The target is ferrous iron transport protein A from Rhodococcus sp. D2-41.

Target sequence: MNLPRRRGGTGLAAAQVGVLVRLGAVEVDGTERLRLAEFGLRPGAVVTVLSHTAGGGRLVGFGANRIVLDRRTAGRLTVEGVA

Starting nanobody, numbered sequentially rather than by an antibody scheme: EVQLVESGGGLVQPGGSLRLSCAASDYLSRFITIGWYRQAPGKGREFVAAIFFGGSTAYADSVKGRFTISRDNSKNTVYLQMNSLRAEDTAVYYCAALDRYDPNALYWGQGTQVTVSS

Folding the sequences together gives this model.
Amino acid sequence: MNLPRRRGGTGLAAAQVGVLVRLGAVEVDGTERLRLAEFGLRPGAVVTVLSHTAGGGRLVGFGANRIVLDRRTAGRLTVEGVA
Amino acid sequence: EVQLVESGGGLVQPGGSLRLSCAASDYLSRFITIGWYRQAPGKGREFVAAIFFGGSTAYADSVKGRFTISRDNSKNTVYLQMNSLRAEDTAVYYCAALDRYDPNALYWGQGTQVTVSS
Repeated sequence: MNLPRRRGGTGLAAAQVGVLVRLGAVEVDGTERLRLAEFGLRPGAVVTVLSHTAGGGRLVGFGANRIVLDRRTAGRLTVEGVA
Repeated sequence: EVQLVESGGGLVQPGGSLRLSCAASDYLSRFITIGWYRQAPGKGREFVAAIFFGGSTAYADSVKGRFTISRDNSKNTVYLQMNSLRAEDTAVYYCAALDRYDPNALYWGQGTQVTVSS
């Protein structure tokens, strides 16, 4: 894992705003995993956190899409560095 | 394929300044984000700065207040103004961009060397 790690979080929830990361395992239940996959949030996707939202969520950018994930969900999307 | 070409690296004394350029072979509006990473000898690549499609910016804590990312859309070029340079800023600096239209397309430049030495 080559990604700089933020204190106090895991997965995409710990990613610094602006840092490019590649999704690994999406560790949510099957229904939510299918929903995320329909948006394109599946293993192999390159994404970035665009901002933190109120309540601790993350605005996530990938392709032409911007999706808000709550902190718990973002924390269950495993990530690795793109370098 | 999209190409990113960095320039502006060089040798500079501590406290000095350099401006890096990243020229893209396509419009900057193609990218959801474009920015800079750096790799010091013996270390992994680390994030430096990014500018998003909408114009907002993000910086690594180690460079905030010293580095400024900007862009010129008419020249398809992103800049990194580096001031108050320190020995620990010595690294190869890479431009990286994430395609807005192809979610798996990540582009890298070849890198430009910045050396800060007293």

All structures and changes in binding here are computed, not measured.

## L98V

In CDR3 of the binder, L98 packs against the target's L20, V46 and V47. The L98V interface is predicted to be worse than that of the starting design, which remains the template. The mutant has no reliable pose, but valine's branch next to the backbone may fit poorly here.

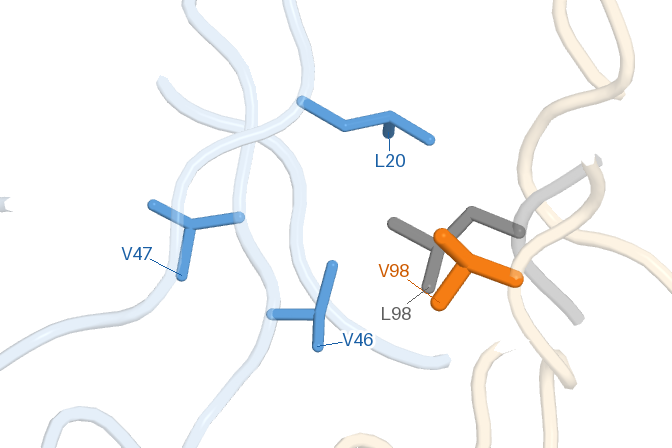
L98V near target L20, V46 and V47, with the old side chain gray, the new one orange and target residues blue. Here and below, any dashes link polar atoms that lie close in one sampled model; the discussion ignores those that don't recur across predictions.

## R100Q

R100, also in CDR3, forms a backbone-to-backbone hydrogen bond with target A64. Under R100Q, predicted binding is better, and this mutant becomes the template. Glutamine keeps the bond and adds packing against target G63. A shorter, uncharged side chain probably sits more easily beside this loop.

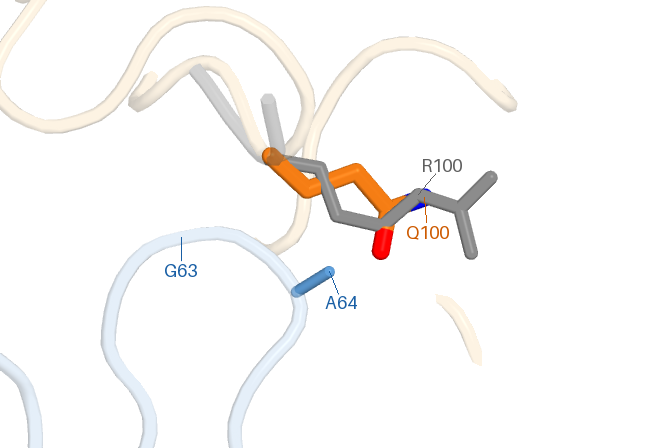
R100Q beside target G63 and A64.

## F52W

F52 in CDR2 lies against target V17, G18 and L50. The F52W mutant is predicted to bind more weakly than the template. Tryptophan touches the same residues, while binder F53 gains target L50, binder L106 gains target V46, and binder A58 loses target V17. The larger ring may shift the fit unfavorably.

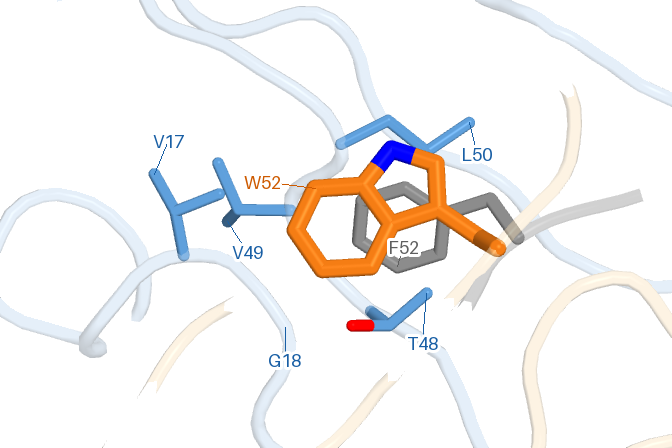
F52W with target V17, G18 and L50.

## L106I

CDR3 residue L106 rests on target V82. L106I leaves the nanobody a weaker binder in the prediction. Isoleucine keeps V82 and also reaches target V46, so the contacts do not explain the loss.

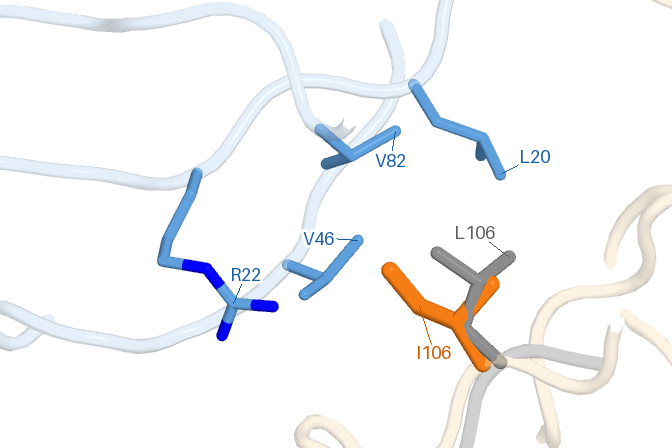
L106I near target V46 and V82.

## Q100I

The template's Q100 packs on target G63 and bonds to A64 through its backbone. Built from this template, Q100I is predicted to be much the weaker binder. The bond survives, and isoleucine packs on both residues. A branched, nonpolar side chain may suit this loop's polar backbone less well than glutamine does.

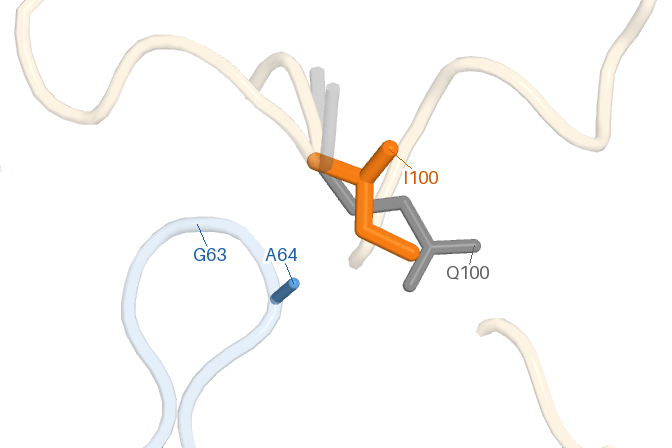
Q100I beside target G63 and A64.

## A50E

A50 in CDR2 only grazes target G18. A50E yields a mutant expected to grip the target far less firmly than the template does. No dependable pose emerges. There is probably too little room for glutamate, and burying its charge would be costly.

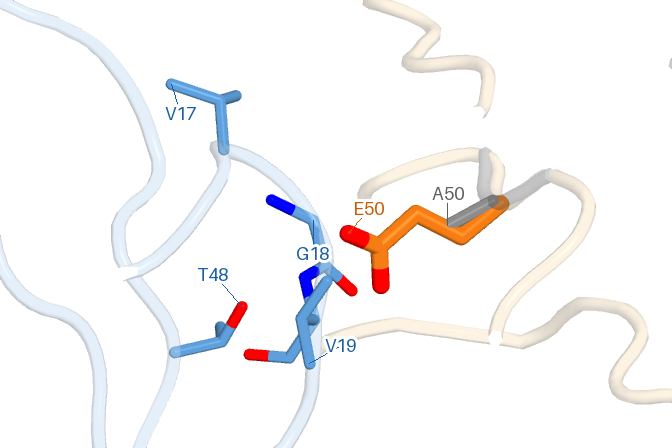
A50E laid onto the earlier design's pose, near target V17, G18 and V19.

## A58Y

A58, another CDR2 alanine, packs against target V17. The modelled A58Y interface is far worse than the template's. Its pose is uncertain, though a tyrosine ring plausibly crowds a spot that a methyl group fills.

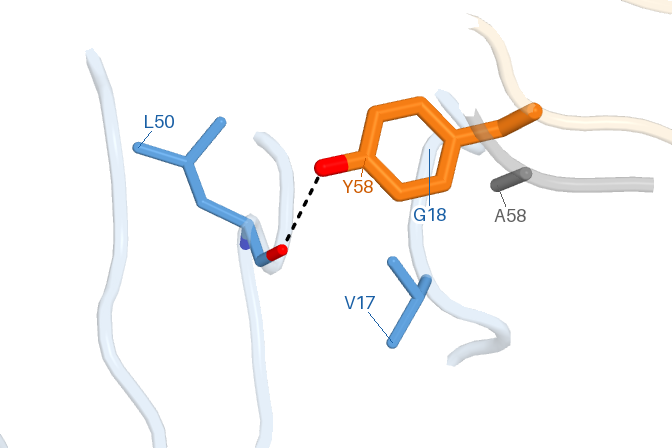
A58Y near target V17, G18 and L50.

## N104R

N104 in CDR3 brushes target G44, A45 and V46. Under N104R, predicted binding is far worse. Arginine finds no lasting contact, although binder L98 picks up target V47. The new positive charge may be unwelcome near the target's R22.

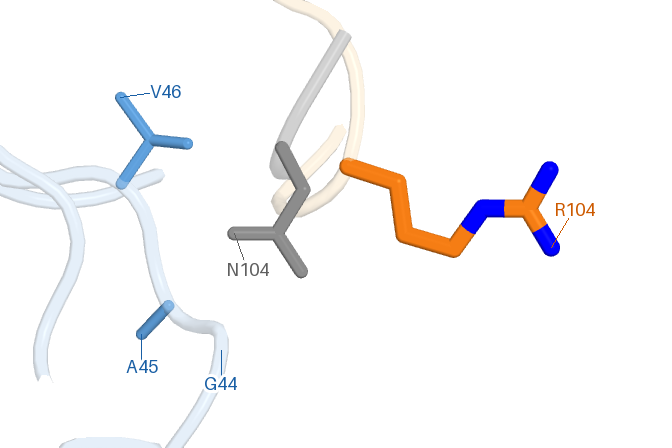
N104R by target G44, A45 and V46.

## L98S

In the current template, L98 packs against target L20 and V46. The L98S mutant is predicted to be a stronger binder and becomes the template, which now carries L98S/R100Q.

Serine hardly reaches either residue, but contacts appear elsewhere. Binder T33 hydrogen-bonds to target T48, binder A50 packs on target G18, and binder P103 forms a backbone-to-backbone bond with target V46. A small, unbranched residue may let the surrounding loops settle closer, which valine apparently does not allow.

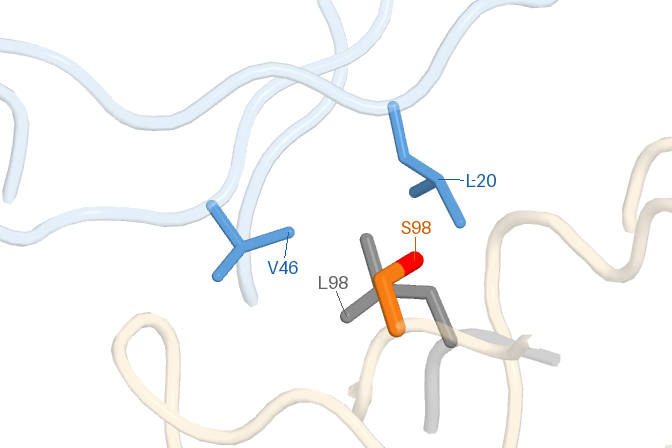
L98S near target L20 and V46.

## A58D

The binder's A58 still sits against target V17. A58D leaves the nanobody a far weaker binder by prediction, with no trustworthy pose. Since both tyrosine and aspartate do badly, this position seems to need something small and nonpolar.

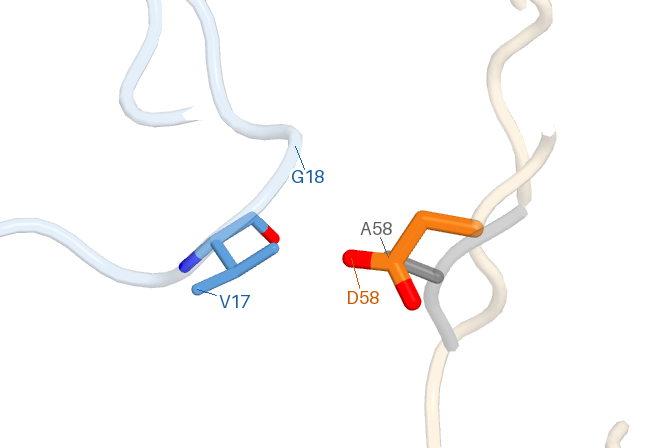
A58D near target V17 and G18.

## I32D

I32 in CDR1 packs against target G61 and R66. Compared with the template it comes from, I32D is predicted to be the stronger binder. The template becomes I32D/L98S/R100Q.

Aspartate forms a salt bridge with R66 and packs on target G63. Target V82 trades its contact with binder L106 for one with binder Y37, and binder T33 loses its bond to target T48. Pairing the arginine's charge is the likely source of the gain.

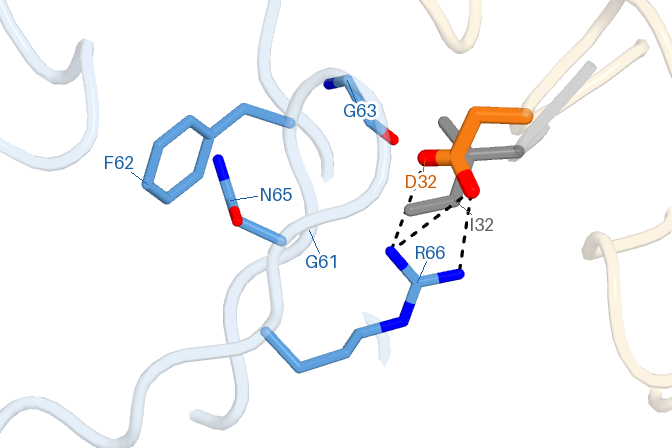
I32D with target G61, G63 and R66.

## Y59M

Y59 in CDR2 makes only glancing contact with target Q16. Y59M yields a mutant expected to grip about as firmly as the template, so the swap is not kept. Methionine has no steady contact, suggesting that this side chain contributes little.

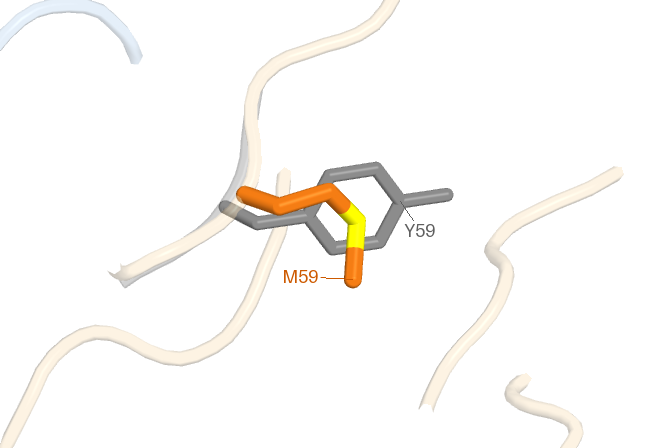
Y59M, with no target residue close enough to draw.

## T33L

T33 in CDR1 packs against target L20. The predicted T33L interface is far worse than the template's. Leucine touches target G18 and T48 as well as L20. Binder Y59 gains a backbone hydrogen bond to target Q16, binder L106 replaces Y37 against target V82, and binder D32 loses target G63. The extra bulk may push the binder out of its preferred seating.

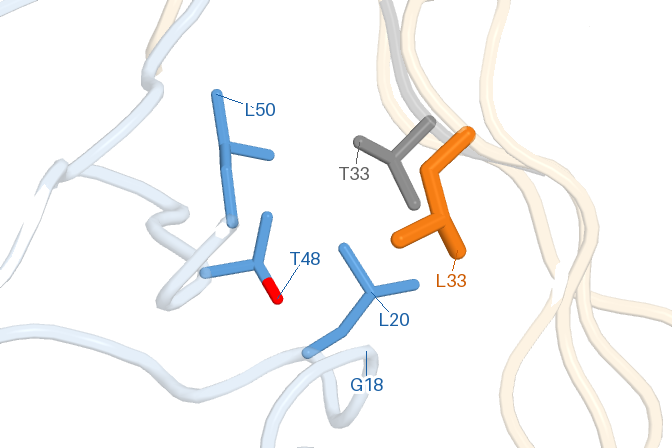
T33L among target G18, L20, T48 and L50.

## N104Y

The binder's N104 now makes a backbone hydrogen bond to target R22. Under N104Y, predicted binding is essentially unaffected, and the template stays. Tyrosine keeps the bond and packs on target G44 and A45, while binder P103 gains target F62. The added contacts bring no clear benefit, but tolerance of a ring hints that arginine's earlier problem is charge more than size.

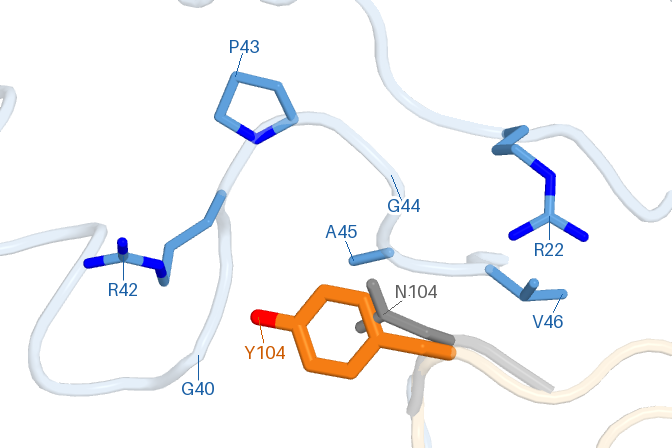
N104Y with target R22, G44 and A45.

## S98V

The binder's S98 lightly touches target L20 and V46. The S98V mutant is predicted to bind far more weakly than the template and has no reliable pose. Valine thus trails both leucine and serine, which points to its branching near the backbone rather than size alone.

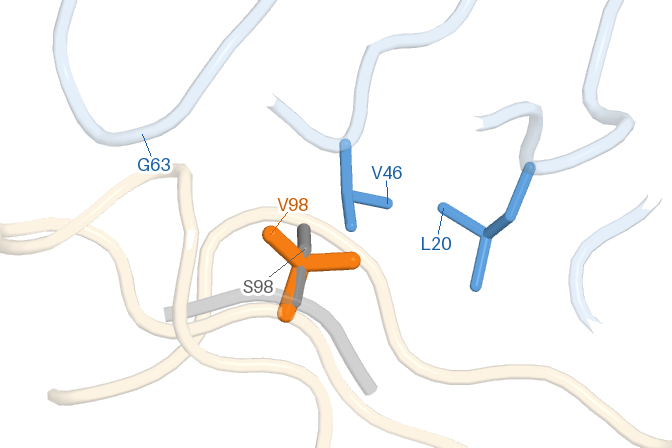
S98V near target L20, V46 and G63.

## Y59H

The binder's Y59 lies at the rim, just reaching target Q16. Y59H leaves the nanobody about an equally good binder in the prediction, and is not carried forward. Like methionine, histidine holds no consistent contact, so the side chain here probably matters little.

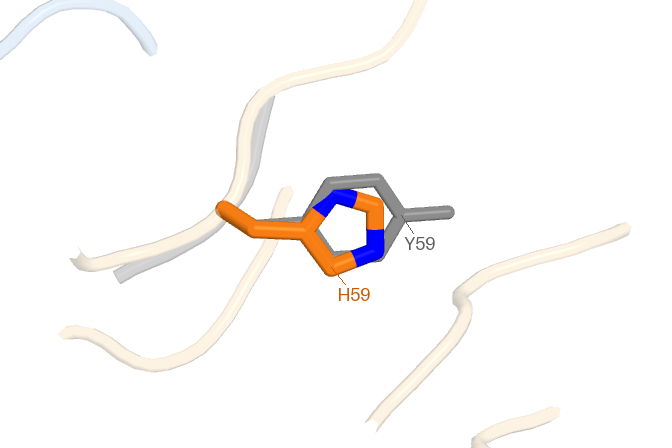
Y59H, with no target residue near enough to show.

## D32W

The binder's D32 packs on target G63 and pairs with R66. Made from this template, D32W is predicted to be by far the weaker binder. Tryptophan packs against target L50, G61 and R66, and binder F52 gains target T48, but the salt bridge is gone. With aspartate ahead of both isoleucine and tryptophan, charge pairing appears to count for more than nonpolar contact here.

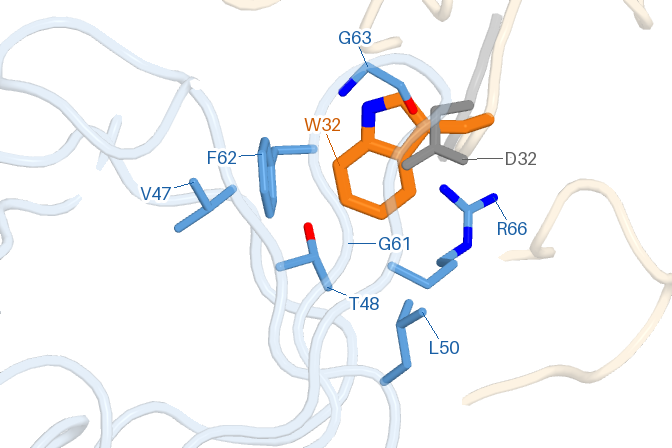
D32W with target L50, G61 and R66.

## The best design

The best design carries I32D/L98S/R100Q. It is predicted to bind far better than the starting nanobody, and its interface is modelled with confidence.

Final sequence: EVQLVESGGGLVQPGGSLRLSCAASDYLSRFDTIGWYRQAPGKGREFVAAIFFGGSTAYADSVKGRFTISRDNSKNTVYLQMNSLRAEDTAVYYCAASDQYDPNALYWGQGTQVTVSS

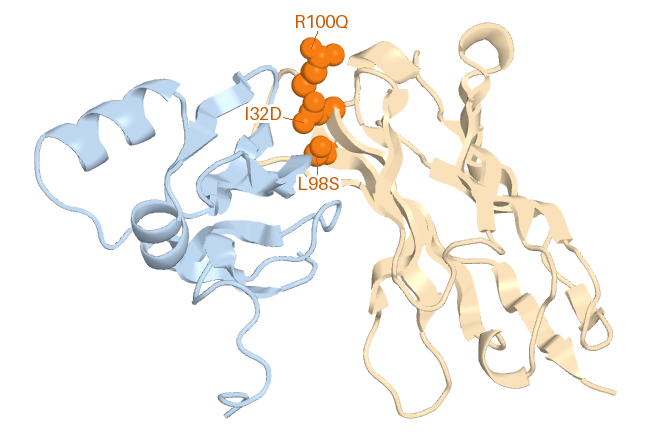
The final complex, with the target pale blue, the binder pale orange and the side chains changed from the start as orange spheres.

## What this target wants

The predictions favor an acidic residue at binder position 32 to pair with target R66, a small unbranched one such as serine at 98, and a neutral polar one such as glutamine at 100. In the model, CDR3 is held by backbone hydrogen bonds from Q100, P103 and N104 to target A64, V46 and R22, respectively.

The target's Q16 to L20 stretch is met by compact binder residues, T33, A50 and A58, together with the aromatics Y37, F47 and F52. Binder Y37 also hydrogen-bonds to the backbone of target L20 and joins W108 against target V82, while binder L106 covers target V46. Y37, F47, P103 and W108 are never swapped, so their importance rests on contacts alone.

The predictions disfavor added bulk at binder positions 33, 52 and 58, acidic residues at 50 and 58, tryptophan at 32 and arginine at 104. They also disfavor branching next to the backbone at 98, 100 and 106. Position 59 tolerates methionine or histidine, and 104 tolerates tyrosine, without gain. More contacts alone are a poor guide, since several mutants that touch more of the target are predicted to bind less well.